Side-chain chemistry of a minibinder against a RidA family protein

A protein surface made largely of loops poses an awkward chemical problem. Exposed backbone groups and charged side chains lie among small hydrophobic patches, and a binder must cover those patches while compensating the polar groups for the water it displaces. The site considered here, on a RidA family protein from Eubacteriales, was of this kind, and the binder was a helical miniprotein of 83 residues. Every structure was a prediction, and every statement about binding was inferred from those predictions rather than measured.

Target sequence: MEKITKIETVEVAISRNGISQAVRFGNVLFVSGQVGEDIQGNIPKGIEAQVELAIENARRILRAAGSDLDKVLMCRCFLQKQEDFAGMNQVYFKYFGDAKVGPARYTVVAPPVADCYLFEIAMFAVVE

Starting design: DARDIAIVIQAAFRIERRGASREDIREALRHTEEVLPENPREAKVLRTVRDYLRAVLRGEDPDFEETESVLLEALERLIAARR

The binder's first helix lay across two stretches of the target, Glu8 to Arg16 and Glu37 to Ile43. Its second helix met the target's Arg16, and its fourth reached Val10, Glu11, Ile39 and Gln40. Each variant carried two edits and was compared with the best design so far. Throughout, edited residues belong to the binder, and the partners they touch belong to the target.

The first variant combined Gln10Arg with Glu34Tyr. Gln10 had rested against the target's Ala13 and hydrogen-bonded to the backbone of Ile14, while Glu34 had no stable partner. The pair was predicted to be strongly deleterious, and no reliable binding mode emerged. A long cation may have fitted poorly at position 10, although the tyrosine could not be excluded as a cause.

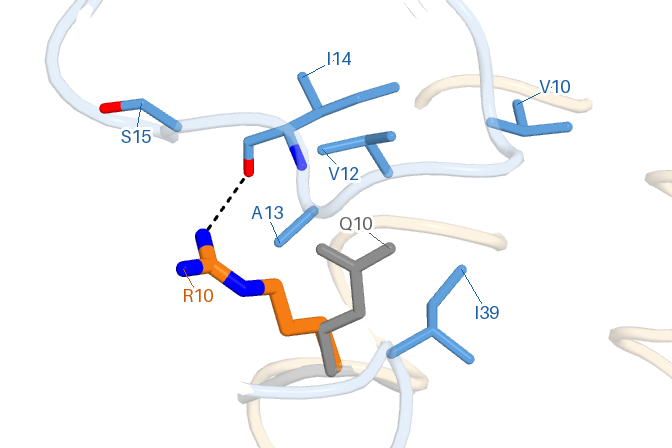
Gln10Arg near the target's Val10, Ala13, Ile14 and Ile39, with the old side chain gray, the new one orange and target residues blue. Dashes in these pictures mark polar contacts in a single prediction; only those that persist from model to model count as bonds in the text.

Arg18Lys and Leu78Tyr altered an arginine that formed a salt bridge with Glu37 and leaned on Ile43, and a leucine that grazed Val10. The modelled interface deteriorated, and the binder could not be placed with confidence. Lysine preserved the charge, so the loss of arginine's broad guanidinium group or the bulk of tyrosine may have mattered.

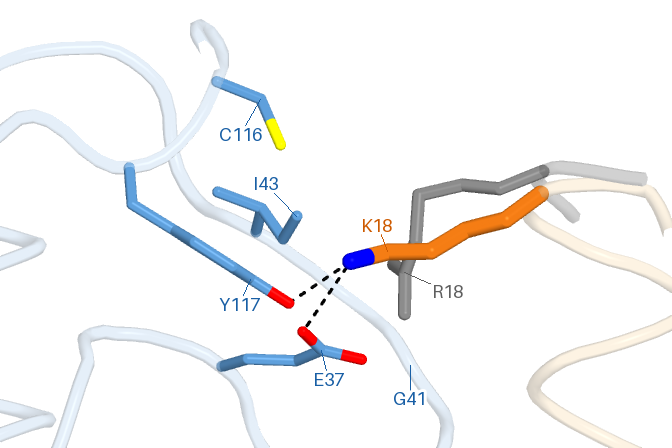
Arg18Lys beside the target's Glu37, Gly41 and Ile43.

Arg18Gln replaced the same partner of Glu37 and Ile43, while Arg82Gln replaced a residue lying against Val10. Together they were predicted to improve binding, and both were carried forward. Gln18 hydrogen-bonded to Glu37 and the Gly41 backbone. Gln82 packed against Thr9 and hydrogen-bonded to it and to the Val10 backbone, and the binder's Ile79 gained contact with Val10. Amides, which both donate and accept hydrogen bonds, plausibly suited these exposed loops.

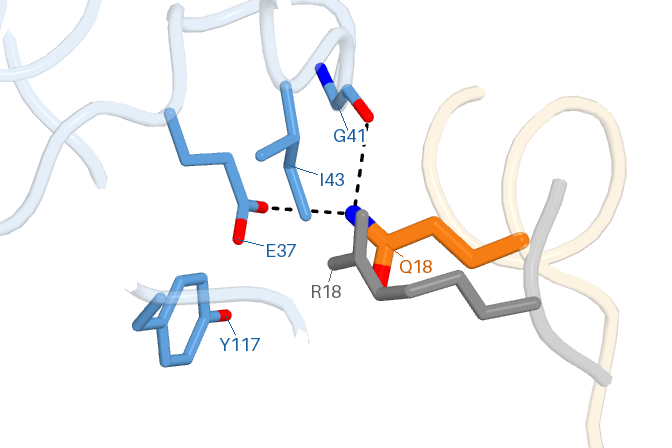
Arg18Gln with the target's Glu37, Gly41 and Ile43.

In the next variant, Gln10Phe accompanied His31Gln. Gln10 now touched Ile39 as well as Ala13 and the Ile14 backbone, and His31 lay against Arg16. Binding was predicted to be severely impaired. Without a dependable pose the cause was uncertain, but a rigid ring may have crowded the space between the two target loops.

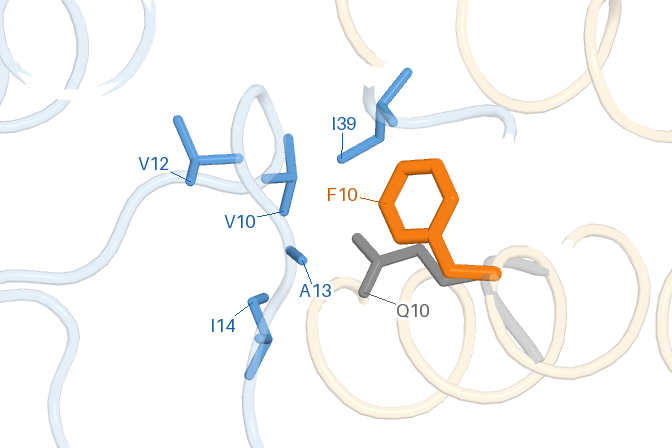
Gln10Phe, laid onto the earlier design's pose, near the target's Ala13, Ile14 and Ile39.

Gln10Glu was then paired with Leu75Phe, changing two residues that both touched Ile39. The modelled interface deteriorated sharply, leaving no well-defined complex. Glutamate resembles glutamine in shape but cannot donate a hydrogen bond, and it would have put a negative charge near hydrophobic residues and Glu37. The larger residue at 75 may also have contributed.

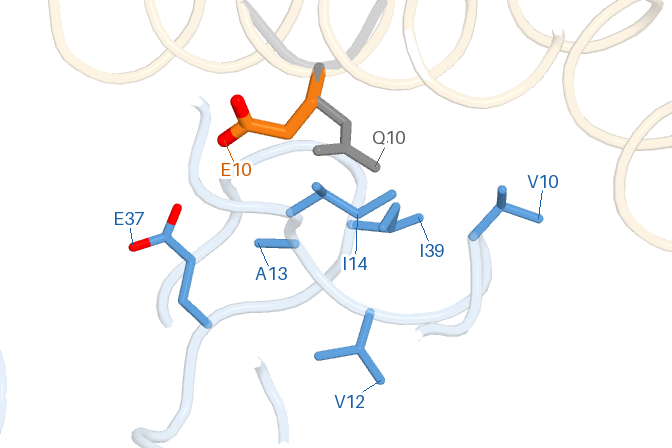
Gln10Glu, laid onto the earlier design's pose, near the target's Ala13, Ile14, Glu37 and Ile39.

His31Phe and Glu68Pro removed the histidine adjoining Arg16 and a glutamate that only brushed Gln40. This combination was predicted to be deleterious. Neither new residue held a persistent contact, and proline, lacking a backbone hydrogen-bond donor, may additionally have disturbed the fourth helix.

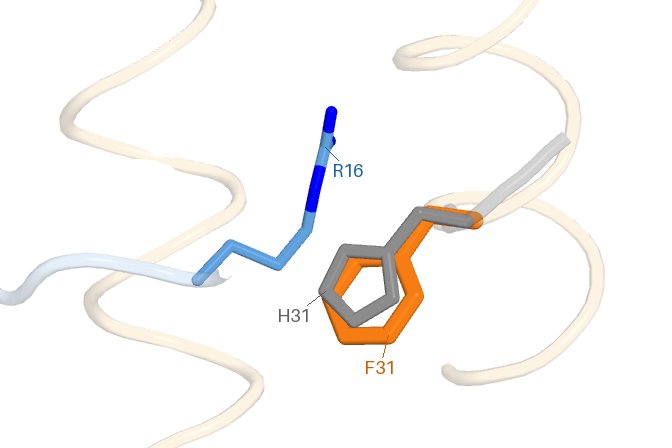
His31Phe and the target's Arg16.

Arg17Lys came with Glu68His. Arg17 had packed on Gly41 and hydrogen-bonded to Asn42 and to both the backbone and side chain of Gln40, the residue that Glu68 skimmed. The variant was predicted to be neutral and was not retained. Lys17 kept the Gly41 and Asn42 contacts but lost Gln40, which His68 now hydrogen-bonded, and the binder's Arg14 gained a bond to Tyr117. Gains and losses apparently balanced.

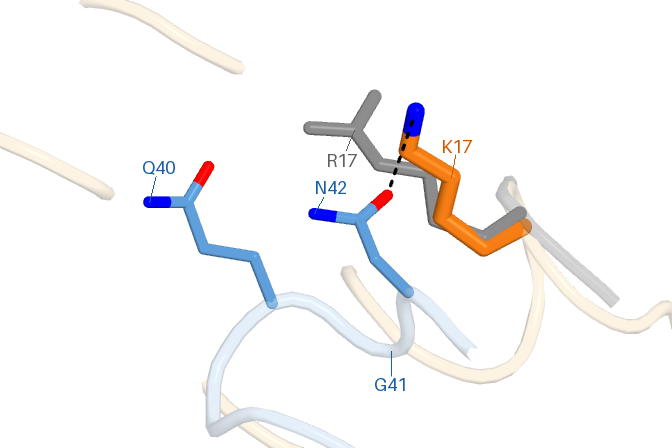
Arg17Lys beside the target's Gln40, Gly41 and Asn42.

Ile7Thr and Gln10Glu changed successive turns of the first helix, where Ile7 covered Ile14 and Arg16, and Gln10 met Ala13, Ile39 and the Ile14 backbone. They were predicted to impair binding greatly, and no credible pose was found. Both edits made the surface facing Ile14 more polar, which may have raised the cost of shedding water.

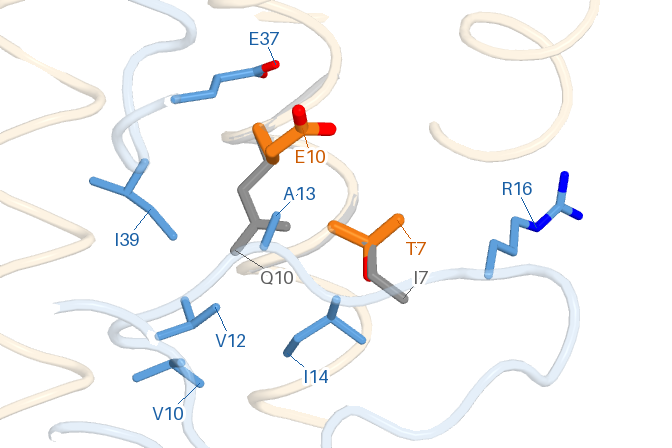
Gln10Glu and Ile7Thr, laid onto the earlier design's pose, near the target's Ala13, Ile14, Arg16 and Ile39.

Phe13Leu and Glu27Trp replaced a ring resting on Gln40 and the salt-bridge partner of Arg16. The modelled interface deteriorated. Leu13 still met Gln40 and Trp27 packed against Arg16, but the ion pair was gone. Elsewhere in the binder, Arg3 lost a hydrogen bond to the Ser15 backbone, while Arg14 gained one to Tyr117 and Arg17 settled against Gln40. Packing was perhaps a poor substitute for charge pairing at Arg16.

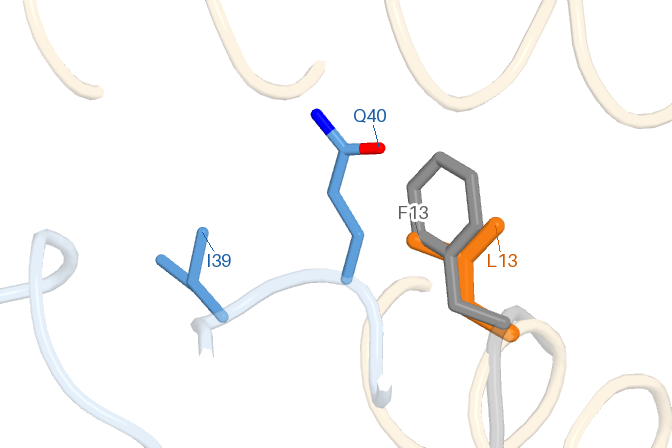
Phe13Leu beside the target's Ile39 and Gln40.

With Gln18Ala and Glu27Gln, the edits fell on the residue hydrogen-bonded to Glu37 and the Gly41 backbone, and again on the counter-charge to Arg16. The result was predicted to be highly deleterious. Ala18 reached nothing consistently, Gln27 scarcely met Arg16, and the binder's Ile79 left Val10. Removing two separate polar anchors at once probably explained the size of the loss.

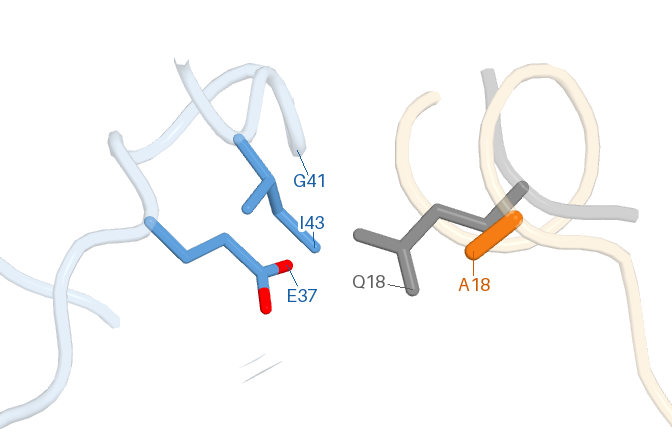
Gln18Ala near the target's Glu37, Gly41 and Ile43.

Another variant joined Gln10Glu, at the contact with Ala13, Ile14 and Ile39, to His31Phe, at the contact with Arg16. Binding was predicted to be heavily impaired, with no trustworthy placement. Glu10 had now given this result with three different companions, which implicated the carboxylate, although it was never tested alone.

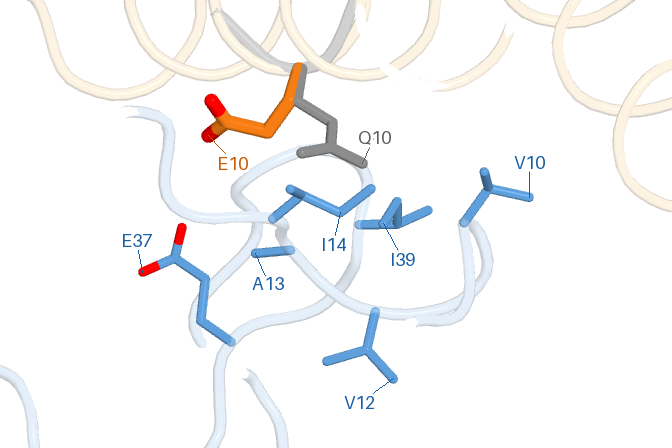
Gln10Glu, laid onto the earlier design's pose, among the target's Val10, Ala13, Ile14 and Glu37.

Leu72Lys and Leu75Gln exchanged two fourth-helix leucines, which packed on Gln40 and Ile39 respectively. The modelled interface improved greatly, and this variant became the best design so far. Lys72 still lay against Gln40, while Gln75 preserved the packing on Ile39 and added hydrogen bonds to its backbone and to Gln40. The binder's Arg17 lost its bond to the Gln40 side chain, and Ile79 lost Val10. The new residues seemed to match a loop edge that was both hydrophobic and polar, though their contributions could not be separated.

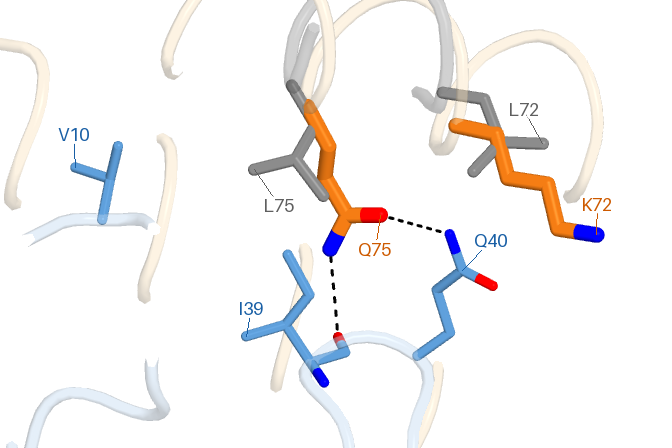
Leu75Gln and Leu72Lys with the target's Val10, Ile39 and Gln40.

Ile7Ala and Leu78Ile concerned the residue covering Ile14 and Arg16 and one at the margin of Val10. They were predicted to be deleterious. Ala7 hardly reached Ile14, Ile78 remained marginal, and the binder's Gln82 lost Thr9 and its bond to the Val10 backbone. A methyl group was probably too small to replace isoleucine, and the change at 78 may have shifted the helix end.

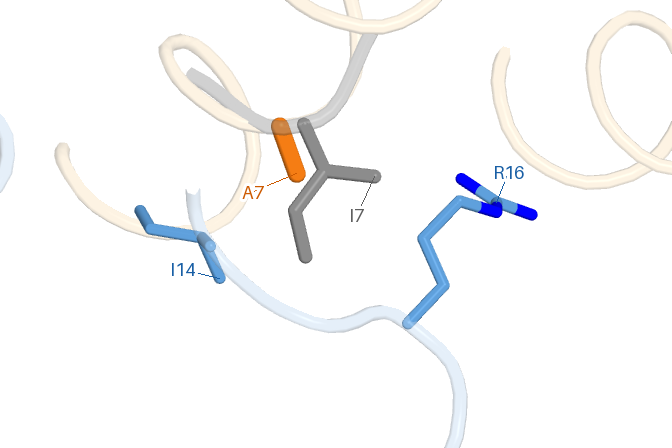
Ile7Ala facing the target's Ile14 and Arg16.

Arg17Leu was tested with His31Glu. Arg17 had hydrogen-bonded to the Gln40 backbone and Asn42 while lying over Gly41, and His31 had adjoined Arg16. The modelled interface deteriorated markedly. Glu31 formed a salt bridge with Arg16, but Leu17 made only glancing contact with Gln40 and Asn42, and the binder's Gln75 lost its bond to Gln40. The new ion pair apparently could not offset the missing hydrogen-bond donor at 17.

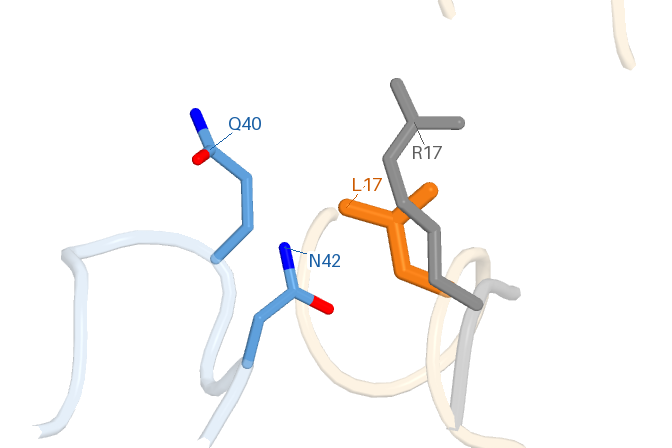
Arg17Leu near the target's Gln40 and Asn42, with the old binder laid onto the new pose.

Arg17His altered the same contact with Gln40, Gly41 and Asn42, and Gln82Phe replaced the amide bonded to Thr9 and the Val10 backbone. These edits were predicted to impair binding. His17 kept both hydrogen bonds but lost the packing, whereas Phe82 kept the packing but lost both hydrogen bonds. Each position seemed to need a side chain capable of both roles.

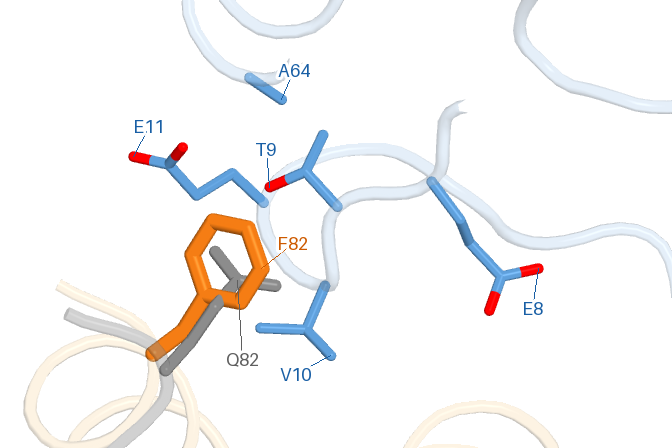
Gln82Phe beside the target's Thr9, Val10 and Glu11.

Arg3Phe and Glu34Arg followed. Arg3 had formed a salt bridge with Glu8, packed on Ile14 and hydrogen-bonded to the Ser15 backbone, though it sat near the like charge of Lys6; Glu34 had grazed Arg16. The pair was predicted to be neutral and was set aside. Phe3 lay against Glu8, Thr9, Ile14 and Gln21, and Arg34 found no lasting partner. The binder's Gln10 and Arg14 gained backbone hydrogen bonds, while Ile7 and Arg17 lost some packing. Aromatic contact and relief of repulsion may have repaid the lost salt bridge.

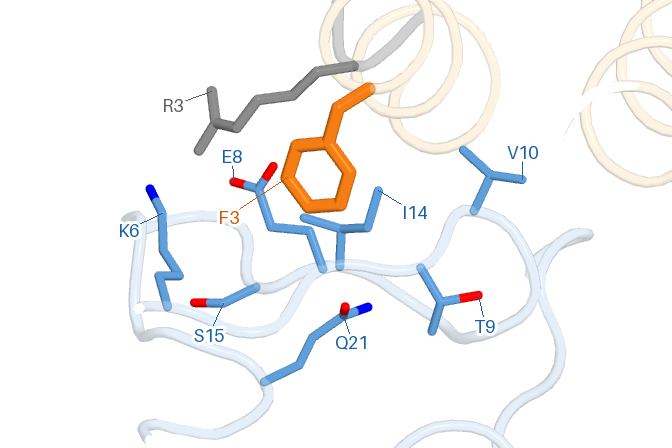
Arg3Phe among the target's Lys6, Glu8, Thr9, Ile14 and Gln21.

Arg14Met, which replaced a salt-bridge partner of Glu37, was combined with Glu34Arg at the fringe of Arg16. The modelled interface deteriorated. Met14 only skimmed Glu37, Arg34 again had no partner, and the binder's Gln18 also lost its bond to Glu37. Since Arg34 had appeared in a neutral variant, leaving this carboxylate unpaired was the likelier cause.

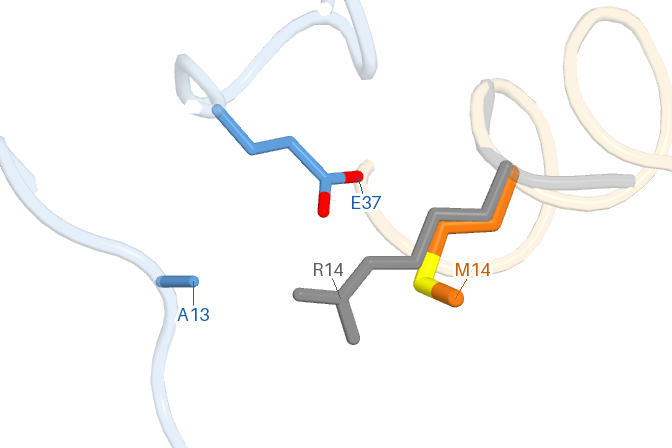
Arg14Met near the target's Ala13 and Glu37.

Gln10Met and Gln18Arg replaced the glutamine that met Ala13 and the Ile14 backbone and the one bonded to Glu37 and the Gly41 backbone. The variant was predicted to be beneficial, and both edits were kept. Met10 gave up the hydrogen bond but packed against Ala13, Glu37 and Ile39, while the restored Arg18 recovered its salt bridge with Glu37 and its contact with Ile43. The backbone bond at 10 was therefore dispensable in this setting. A flexible, uncharged chain, common to glutamine and methionine, better accounted for the results at that position.

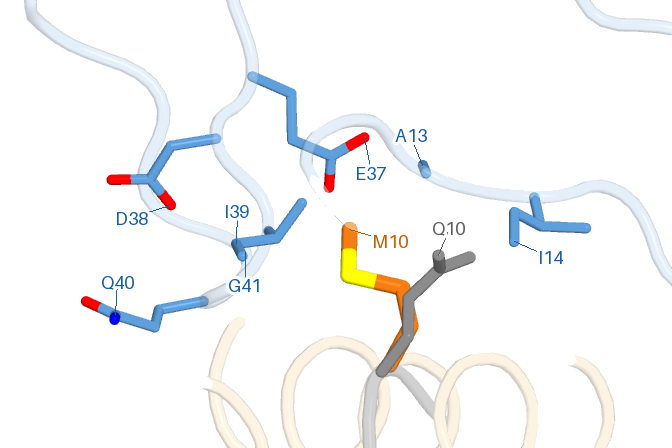
Gln10Met among the target's Ala13, Ile14, Glu37 and Ile39.

His31Met and Gln75Tyr changed the neighbor of Arg16 and the amide bonded to the Ile39 backbone and Gln40. Binding was predicted to be greatly impaired. Met31 still packed on Arg16. Tyr75 touched Ile39 and Val10 and hydrogen-bonded to the Val10 backbone, but both of glutamine's bonds disappeared. As with phenylalanine earlier, a ring may have been too bulky here.

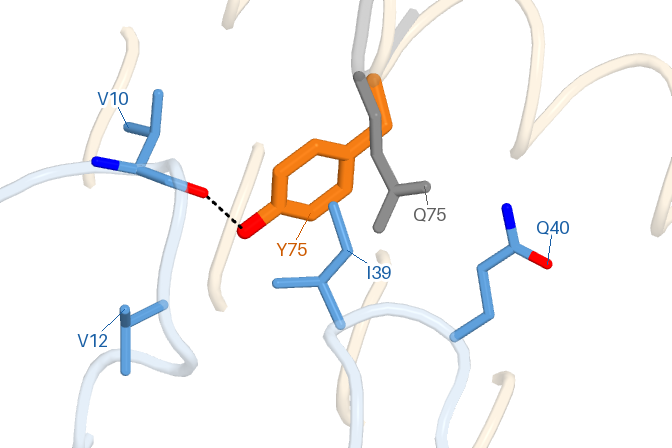
Gln75Tyr with the target's Val10, Ile39 and Gln40.

The best design overall was the one produced by Gln10Met and Gln18Arg. It differed from the start by Gln10Met, Leu72Lys, Leu75Gln and Arg82Gln, since position 18 had returned to arginine. Its interface was confidently modelled, and it was predicted to bind far better than the starting design.

Final design: DARDIAIVIMAAFRIERRGASREDIREALRHTEEVLPENPREAKVLRTVRDYLRAVLRGEDPDFEETESVLKEAQERLIAAQR

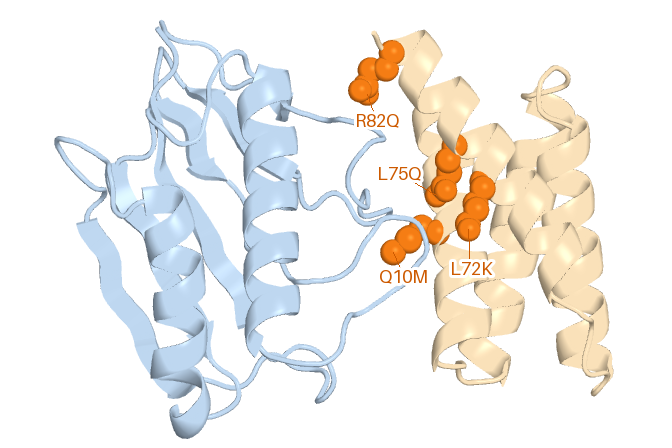
The final complex, with the target pale blue, the binder pale orange and side chains that differ from the start as orange spheres.

Because edits came in pairs, preferences at single positions remained inferences. The predictions favored a hydrophobic center, with isoleucine at binder position 7 against the target's Ile14 and a flexible, uncharged residue such as methionine at 10 against Ala13 and Ile39. Around it they favored charge pairing, with arginine at 14 and arginine or glutamine at 18 for Glu37, and glutamate at 27 for Arg16, beside histidine at 31. The target's exposed loop edges were best matched by side chains that both packed and hydrogen-bonded: arginine or possibly lysine at 17 for Gln40 to Asn42, glutamine at 75 for Ile39 and Gln40, accompanied by lysine at 72, and glutamine at 82 for Thr9 and Val10. Position 3 appeared to accept either arginine or phenylalanine. The predictions disfavored charge or an aromatic ring at 10, rings at 75, smaller residues at 7, and nonpolar replacements at 14, 17, 18, 27 and 82.